Shaping a nanobody against a bacterial nucleotidyltransferase domain

The starting design is a 123-residue nanobody with no reliably predicted way of sitting on its target, a bacterial polymerase beta nucleotidyltransferase domain-containing protein. Every structure and every effect on binding described here comes from computation, not experiment.

Target sequence: MSSFADQRKKRLRTELDRLVERLVALYQPERVIVFGSLAHDQVGDWSDLDIAVIKQTNLPFLDRLLEVSLLVKPKVAADIVVYTPQEYKDMKQDGGSFVDEIERGRVVYDAERASVA

Starting nanobody: QVQLQESGGGLVQAGGSLRLSCAASGRTGSIAAMGWFRQAPGKEREFVTAIEWDTGSPNYADSVKGRFTISRDNAKNTAYLQMNSLKPEDTAVYYCAGVVSRSTSGPKFRTYWGQGTQVTVSS

In silico complex, binder last:
């Protein structure tokens, strides 16, 4: 029988694929980035999904989180944040441990690359 | 690790009132927002209302403005939805949602959902 961590990793990867598919279809983000433990293959028994979504929007920050949760309806524990392209650009210029963690993540969707292909 | 305990649903005649409650418990950290969504039979889940926790600033779907009021009790980690002048169109399963801050070193947020509470408005 696989360890709980191995089963958790499979569940998180399956859920990530589902979330990205729904985000692309229903939300049309500019970019989706997975970060944290799944991005570095460091999944433990209690690891969660960490997802940053880059999307142009006029909604206040917290309203974006509720909207995305409605659209994707996560089936596992997931931390989802949504930044506009300008907000994310500013975060990268300002620096900090949180944006550095996102930057070490894995881009799993990029609308610019998908549209150019 | 956060549970949302919902209560207050039921059957009511048109024009009546109900009050829903949603209490957050467990490893909550700091609550950032709470709100309600609803799903009527055969329809997609839709936004009803939310309240920003620190400010108490509410936001309402147009269909419920003037009839529904959201409030919160910080000490009990509980949001309340007062639903007045209920219409048969308000019949739905109402789902509480909460946004919780989870990070000491950055803005990580987790959204939690309750299991839903049936509200039925008869004509």
């Amino acid at each position: 029988m696989s360890s709980f961590a191995d089963q958790r990793k499979k569940r998180l990867r399956t859920e990530l694929d589902r979330l990205v598919e729904r985000l692309v279809a229903l939300y049309q983000p500019e970019r989706v980035i997975v970060f944290g433990s799944l991005a570095h293959d460091q999944v433990g028994d209690w690891s969660d999904l960490d997802i940053a979504v880059i999307k142009q929007t006029n909604l206040p920050f917290l309203d974006r989180l509720l909207e995305v949760s409605l659209l994707v309806k996560p089936k596992v524990a997931a931390d989802i944040v949504v930044y506009t392209p300008q907000e994310y650009k500013d975060m990268k210029q300002d620096g900090g441990s949180f944006v550095d963690e996102i930057e070490r993540g894995r881009v799993v969707y990029d609308a610019e690359r998908a549209s150019v292909a | 690790q956060v549970q949302l305990q919902e209560s207050g649903g039921g059957l009511v005649q048109a024009g009546g009132s109900l009050r829903l409650s949603c209490a957050a418990s467990g490893r909550t950290g700091s609550i950032a927002a709470m709100g309600w969504f609803r799903q009527a039979p055969g329809k997609e889940r839709e936004f009803v209302t939310a309240i920003e926790w620190d400010t108490g600033s509410p936001n309402y779907a147009d269909s419920v403005k003037g009839r529904f009021t959201i409030s919160r009790d910080n000490a009990k980690n509980t949001a309340y939805l007062q639903m007045n002048s209920l219409k048969p169109e308000d019949t739905a399963v109402y789902y509480c949602a909460g946004v919780v801050s989870r990070s000491t070193s950055g803005p990580k947020f987790r959204t939690y959902w309750g299991q839903g509470t049936q509200v039925t408005v008869s004509s």

Residues are numbered sequentially along each chain, not by an antibody scheme. All changes are in the nanobody, whose binding loops are CDR1, CDR2 and CDR3. Each mutant is built from and compared with the best design so far, called the parent.

Would F109->L in CDR3 make the nanobody bind any differently? Yes, more weakly, by prediction. Neither version settles into a dependable position, so contacts cannot explain the loss.

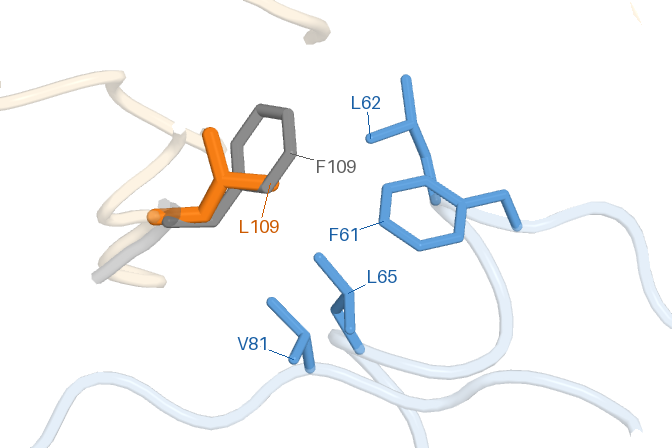
F109->L near target F61, L62, L65 and V81, with the old side chain gray, the new one orange and target residues blue. Throughout, dashed lines are the polar contacts of just the one model drawn; the text counts only contacts that most of the models share.

If the parent acquires P107->R and K108->R, which way does binding move? Sharply upward, the prediction says. A defined complex emerges, with R107 resting on target F98 and R108 forming salt bridges to target D50 and E101. Arginine's broad charged tip plausibly suits these acids, and losing proline may free CDR3 to fit, but the effects cannot be separated. This mutant becomes the parent.

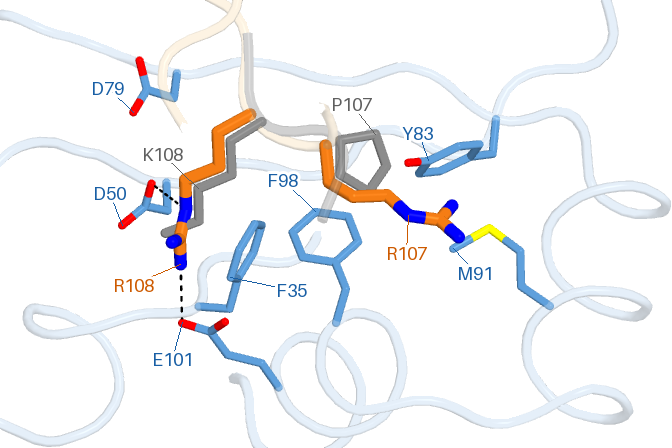
P107->R and K108->R, with target residues including D50, F98 and E101.

How does F109->W rate as a change to binding? Harmful, by prediction. Phenylalanine lies against target helix residues F61, L62 and L65, and its backbone hydrogen-bonds to that of target I80. Tryptophan reaches target V81 but gives up L62 and the hydrogen bond, suggesting that the larger ring fits awkwardly.

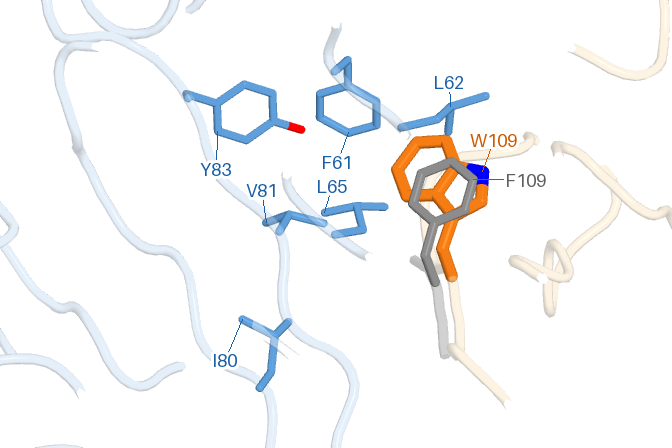
F109->W among target F61, L62, L65, I80 and V81.

With R107->Q, F109->L, R110->I and T111->N, does the nanobody become less sticky? Yes, it is predicted to be far less sticky, with no clear placement. In the parent, R110 pairs with target D48 and D79, touches A77 and hydrogen-bonds to the A78 backbone. Isoleucine cannot supply those polar side-chain interactions, though any of the changes may contribute.

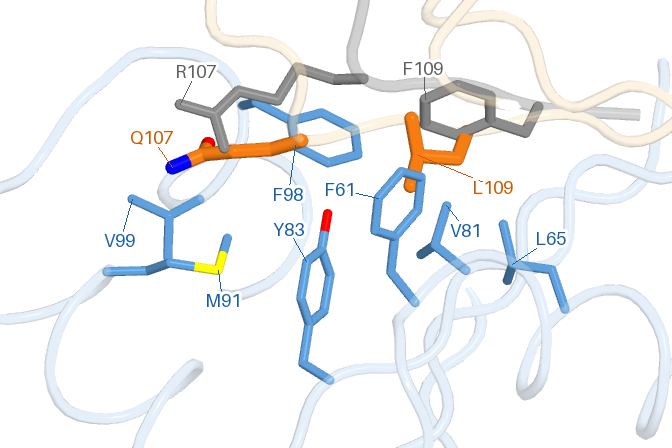
F109->L and R107->Q near target F61, L65, V81 and F98.

Would you expect R107->Y with R110->T to loosen the nanobody's hold? Yes, the modelled hold loosens greatly, and the arrangement becomes uncertain. The arginines that meet target F98, D48 and D79 are replaced, and losing positive charge beside an acidic surface is a likely cause.

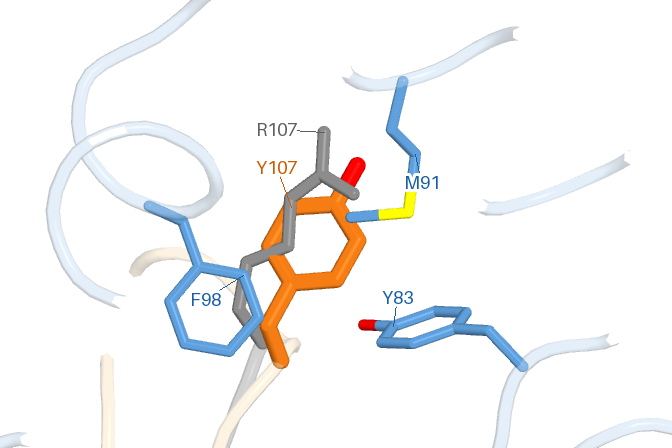
R107->Y beside target Y83, M91 and F98.

Does R108->Q improve affinity? No, predicted affinity drops steeply, and this change alone leaves no trustworthy complex. Glutamine can hydrogen-bond but is shorter and uncharged, which suggests that the salt bridges to target D50 and E101 anchor the loop.

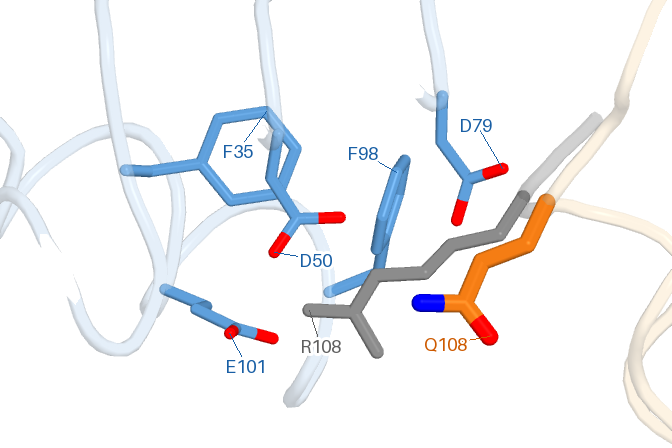
R108->Q near target F35, D50, D79, F98 and E101.

Would A33->T with R102->K alter binding? Yes, it is computed to be weaker. Position 33 in CDR1 still touches target L62. Lysine at 102 keeps the salt bridges to target D48 and D79 but lacks arginine's close packing against D79, which may account for some of the loss.

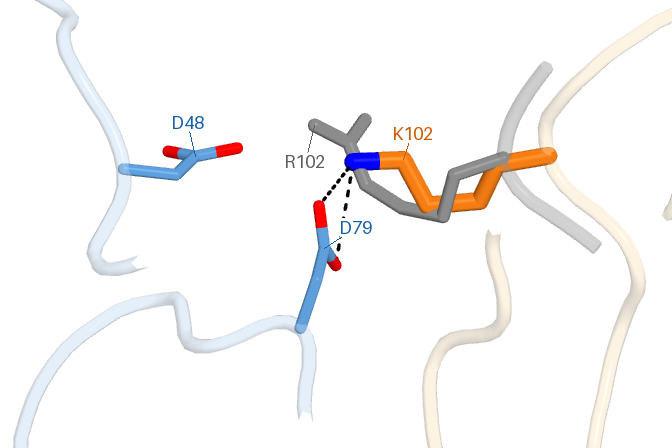
R102->K beside target D48 and D79.

Suppose the parent takes on A33->G, N59->Q, R108->K and R110->T: where does binding go? Far downward in the prediction, with no settled placement. In the parent, A33 touches target L62, N59 hydrogen-bonds to target D63, and both arginines engage acids. Lysine preserves the charge at 108, but so many changes obscure whether that could suffice.

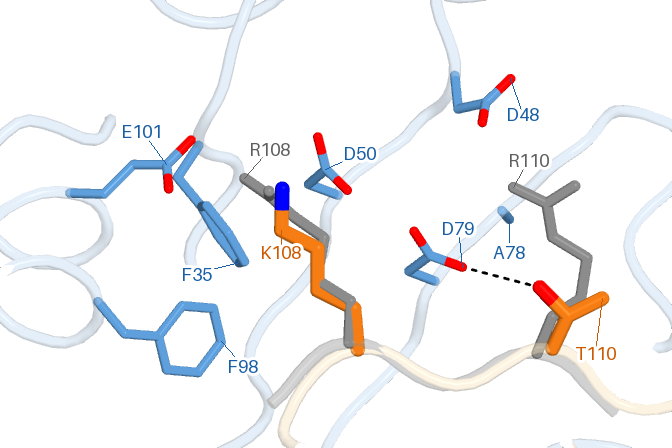
R108->K and R110->T near target D48, D50, D79 and E101.

How should we rate A33->P with F109->L? Very harmful to predicted binding, and the complex is no longer well defined. Both original residues contact target L62. Proline may distort CDR1, and leucine may cover the helix less well than a ring.

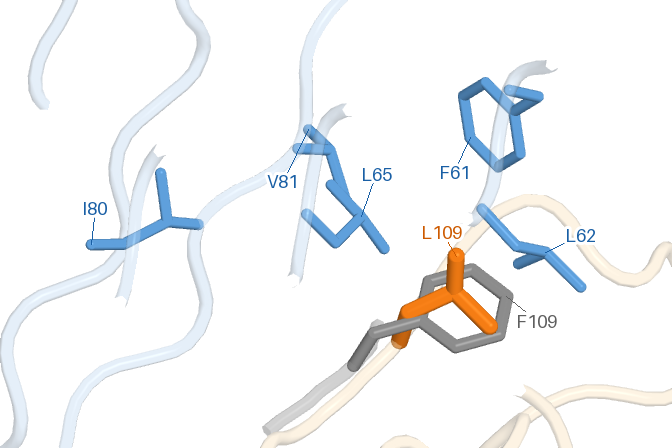
F109->L among target F61, L62, L65, I80 and V81.

Does A33->K make the nanobody less sticky? No, it is predicted to become stickier. Lysine keeps the contact with target L62, extends to L66 and forms a salt bridge with D63, while nanobody N59 loses its hydrogen bond to that acid. A long hydrocarbon stem with a charged tip seems well matched to leucines beside an aspartate. K33 is carried forward.

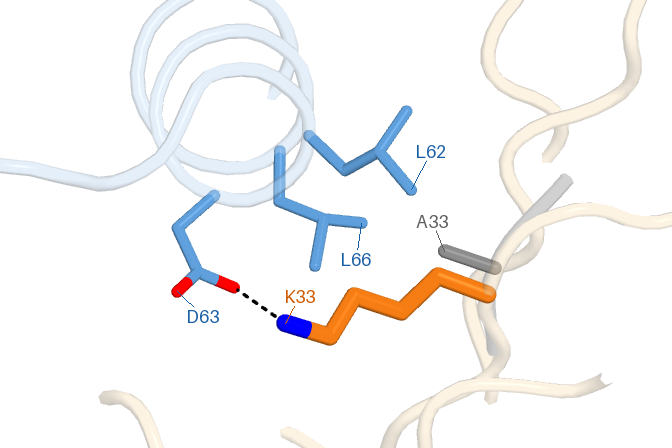
A33->K beside target L62, D63 and L66.

Should R107->N with F109->M loosen the hold? Yes, the computed hold loosens. Asparagine still meets target F98, and methionine still covers target F61, L62 and L65. However, the backbone hydrogen bond to target I80 disappears, as does the contact of nanobody K33 with target L66, hinting at a poorer overall fit.

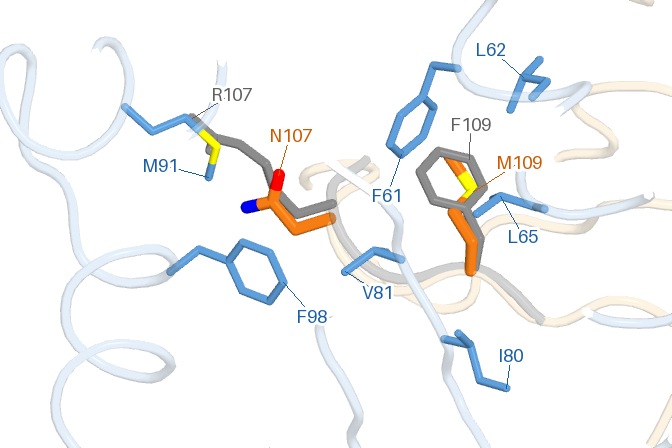
F109->M and R107->N near target F61, L62, L65, I80 and F98.

Do S30->G, P58->A, F109->Y and T111->V together improve affinity? Yes, predicted affinity improves, and all four pass into the parent. Tyrosine keeps the ring contacts with target F61, L62 and L65, though not the backbone bond to I80. Valine touches target S69, as threonine does, and adds L65, which nanobody V99 releases. Positions 30 and 58 make no lasting contact. A more hydrophobic residue at 111 may help, but no single change can claim the gain.

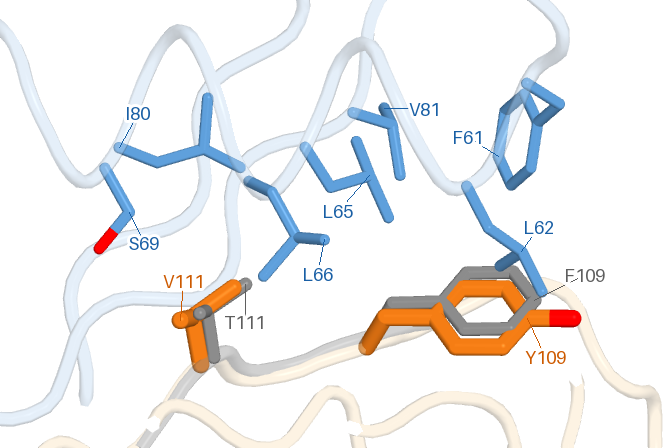
F109->Y and T111->V near target F61, L62, L65 and S69.

Would V111->Y bind any differently from this parent? Yes, far more weakly by prediction, with no dependable placement. Valine nestles against target L65 and S69, where there is probably too little room for a tyrosine ring.

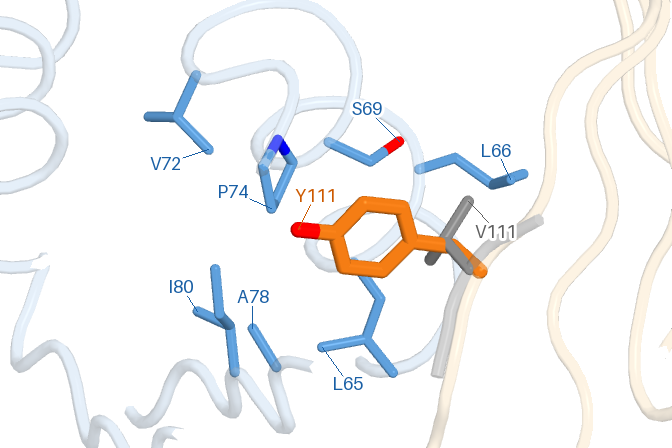
V111->Y with target residues including L65, L66, S69 and I80.

If the parent acquires R107->L and Y109->A, which way does binding move? Downward, as computed. Leucine still meets target F98 and adds a backbone hydrogen bond to target Y83, but alanine only grazes the patch that tyrosine covers. Elsewhere, nanobody R108 trades target E101 for D79, R102 loses target D48, and V111 gains target L66. Removing the ring plausibly costs more than these shifts recover.

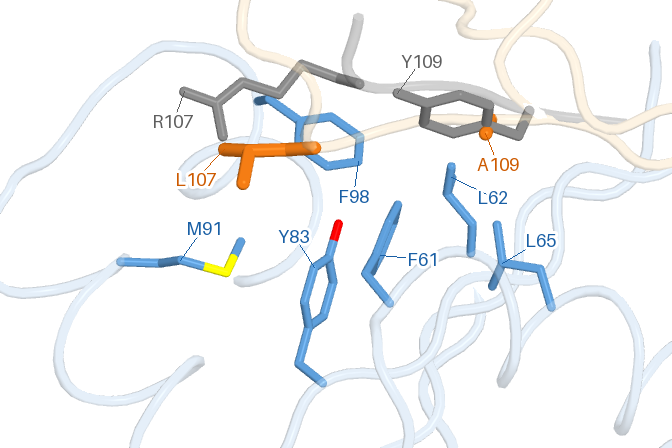
Y109->A and R107->L near target F61, L62, L65, Y83 and F98.

How do G29->F and T55->S rate as a pair? About neutral for predicted binding, so the parent stays. Neither position, in CDR1 and CDR2 respectively, consistently touches the target before or after.

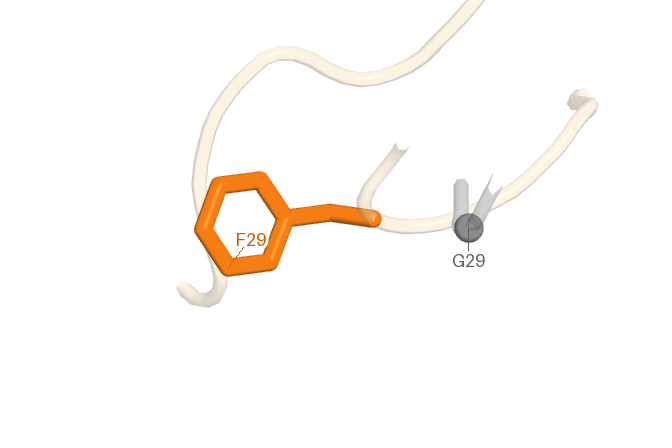
G29->F, with the old nanobody overlaid on the new pose and no target residue close enough to draw.

With K33->F, R108->L, Y109->W and R110->L, is the nanobody less sticky? Yes, much less in the prediction, and its position becomes uncertain. Hydrophobic side chains cannot replace the salt bridges to target D48, D50, D63, D79 and E101, a likely reason, and tryptophan has already fared poorly at 109.

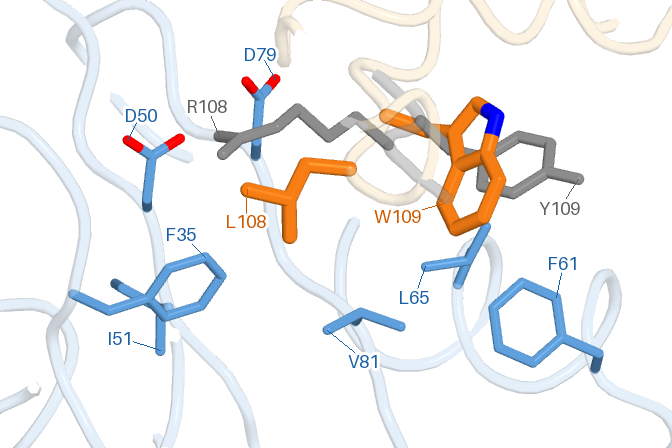
R108->L and Y109->W near target D50, F61, L65 and D79.

Would you expect K33->R with Y109->N to loosen the hold? Yes, the modelled hold loosens greatly. Arginine keeps the salt bridge to target D63 but loses L66, and nanobody A32 leaves target L62. Asparagine retains only L65 of tyrosine's target partners. A small polar residue probably suits this oily patch badly, though both changes may matter.

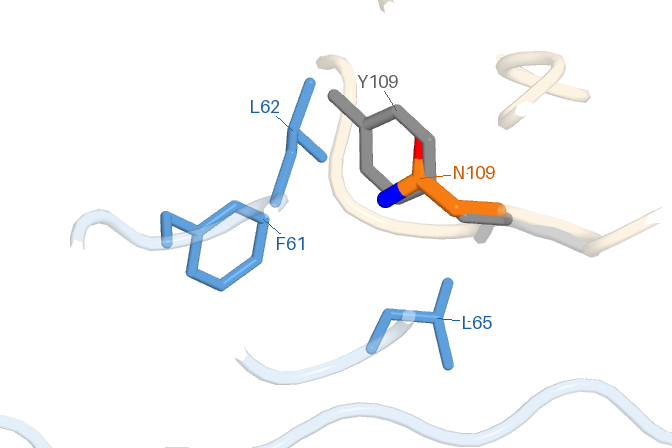
Y109->N beside target F61, L62 and L65.

Does E52->V improve affinity? No, predicted affinity is about steady, and the change is not kept. Neither residue makes lasting contact from this CDR2 position, so removing a negative charge here apparently matters little.

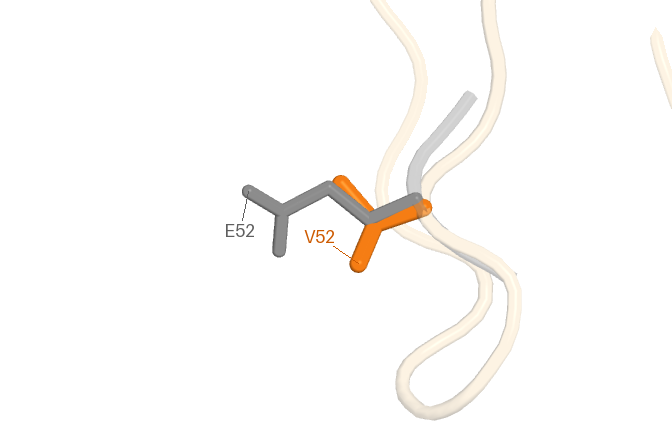
E52->V, with no target residue near enough to show.

Would T55->S with T104->P leave binding any different? No, it is predicted to be essentially the same, and the parent stands. Neither position engages the target steadily in either form, even though 104 lies within CDR3.

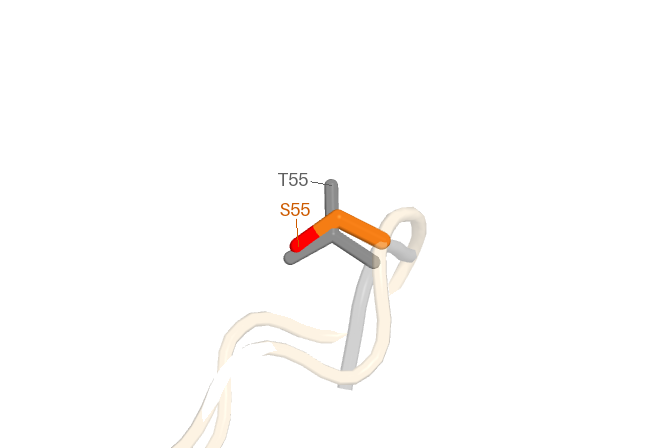
T55->S, with no target residue within drawing range.

The best design overall carries S30->G, A33->K, P58->A, P107->R, K108->R, F109->Y and T111->V. It is predicted to bind far better than the start, through a confidently modelled interface.

Final nanobody: QVQLQESGGGLVQAGGSLRLSCAASGRTGGIAKMGWFRQAPGKEREFVTAIEWDTGSANYADSVKGRFTISRDNAKNTAYLQMNSLKPEDTAVYYCAGVVSRSTSGRRYRVYWGQGTQVTVSS

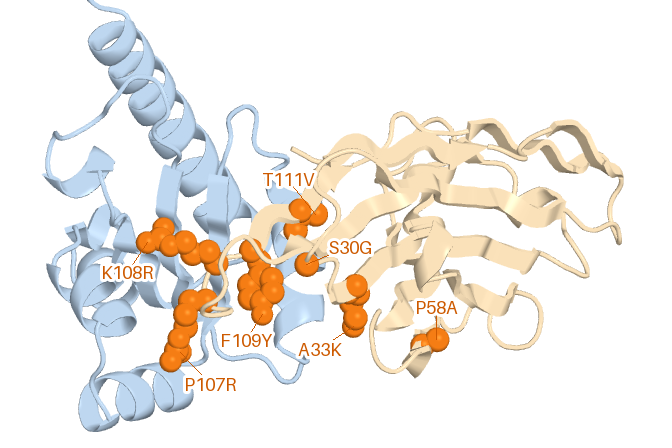
The whole final complex, with the target pale blue, the nanobody pale orange and side chains that differ from the start as orange spheres.

The predictions favor a binder that brings positive charge to this target's acids and hydrophobic surface to its helix. In CDR3, they favor arginines at 102 and 110 for target D48 and D79, and at 108 for target D50 and E101, with the clearest evidence at 108. Nanobody R107 lies on target F98, although other side chains can make that contact.

Along the target helix, the favored residues are tyrosine or phenylalanine at 109 for target F61, L62 and L65, a compact residue such as valine at 111 for target L65 and S69, and lysine at 33 for target L62, D63 and L66. Nanobody A32 and V99, with framework residues F37, R45 and W113, complete this face. The predictions argue against stripping charge from the salt-bridging arginines, putting tryptophan or a small residue at 109, or crowding 111 with a ring, and they show little to gain from the changes tried at 29, 52, 55 and 104.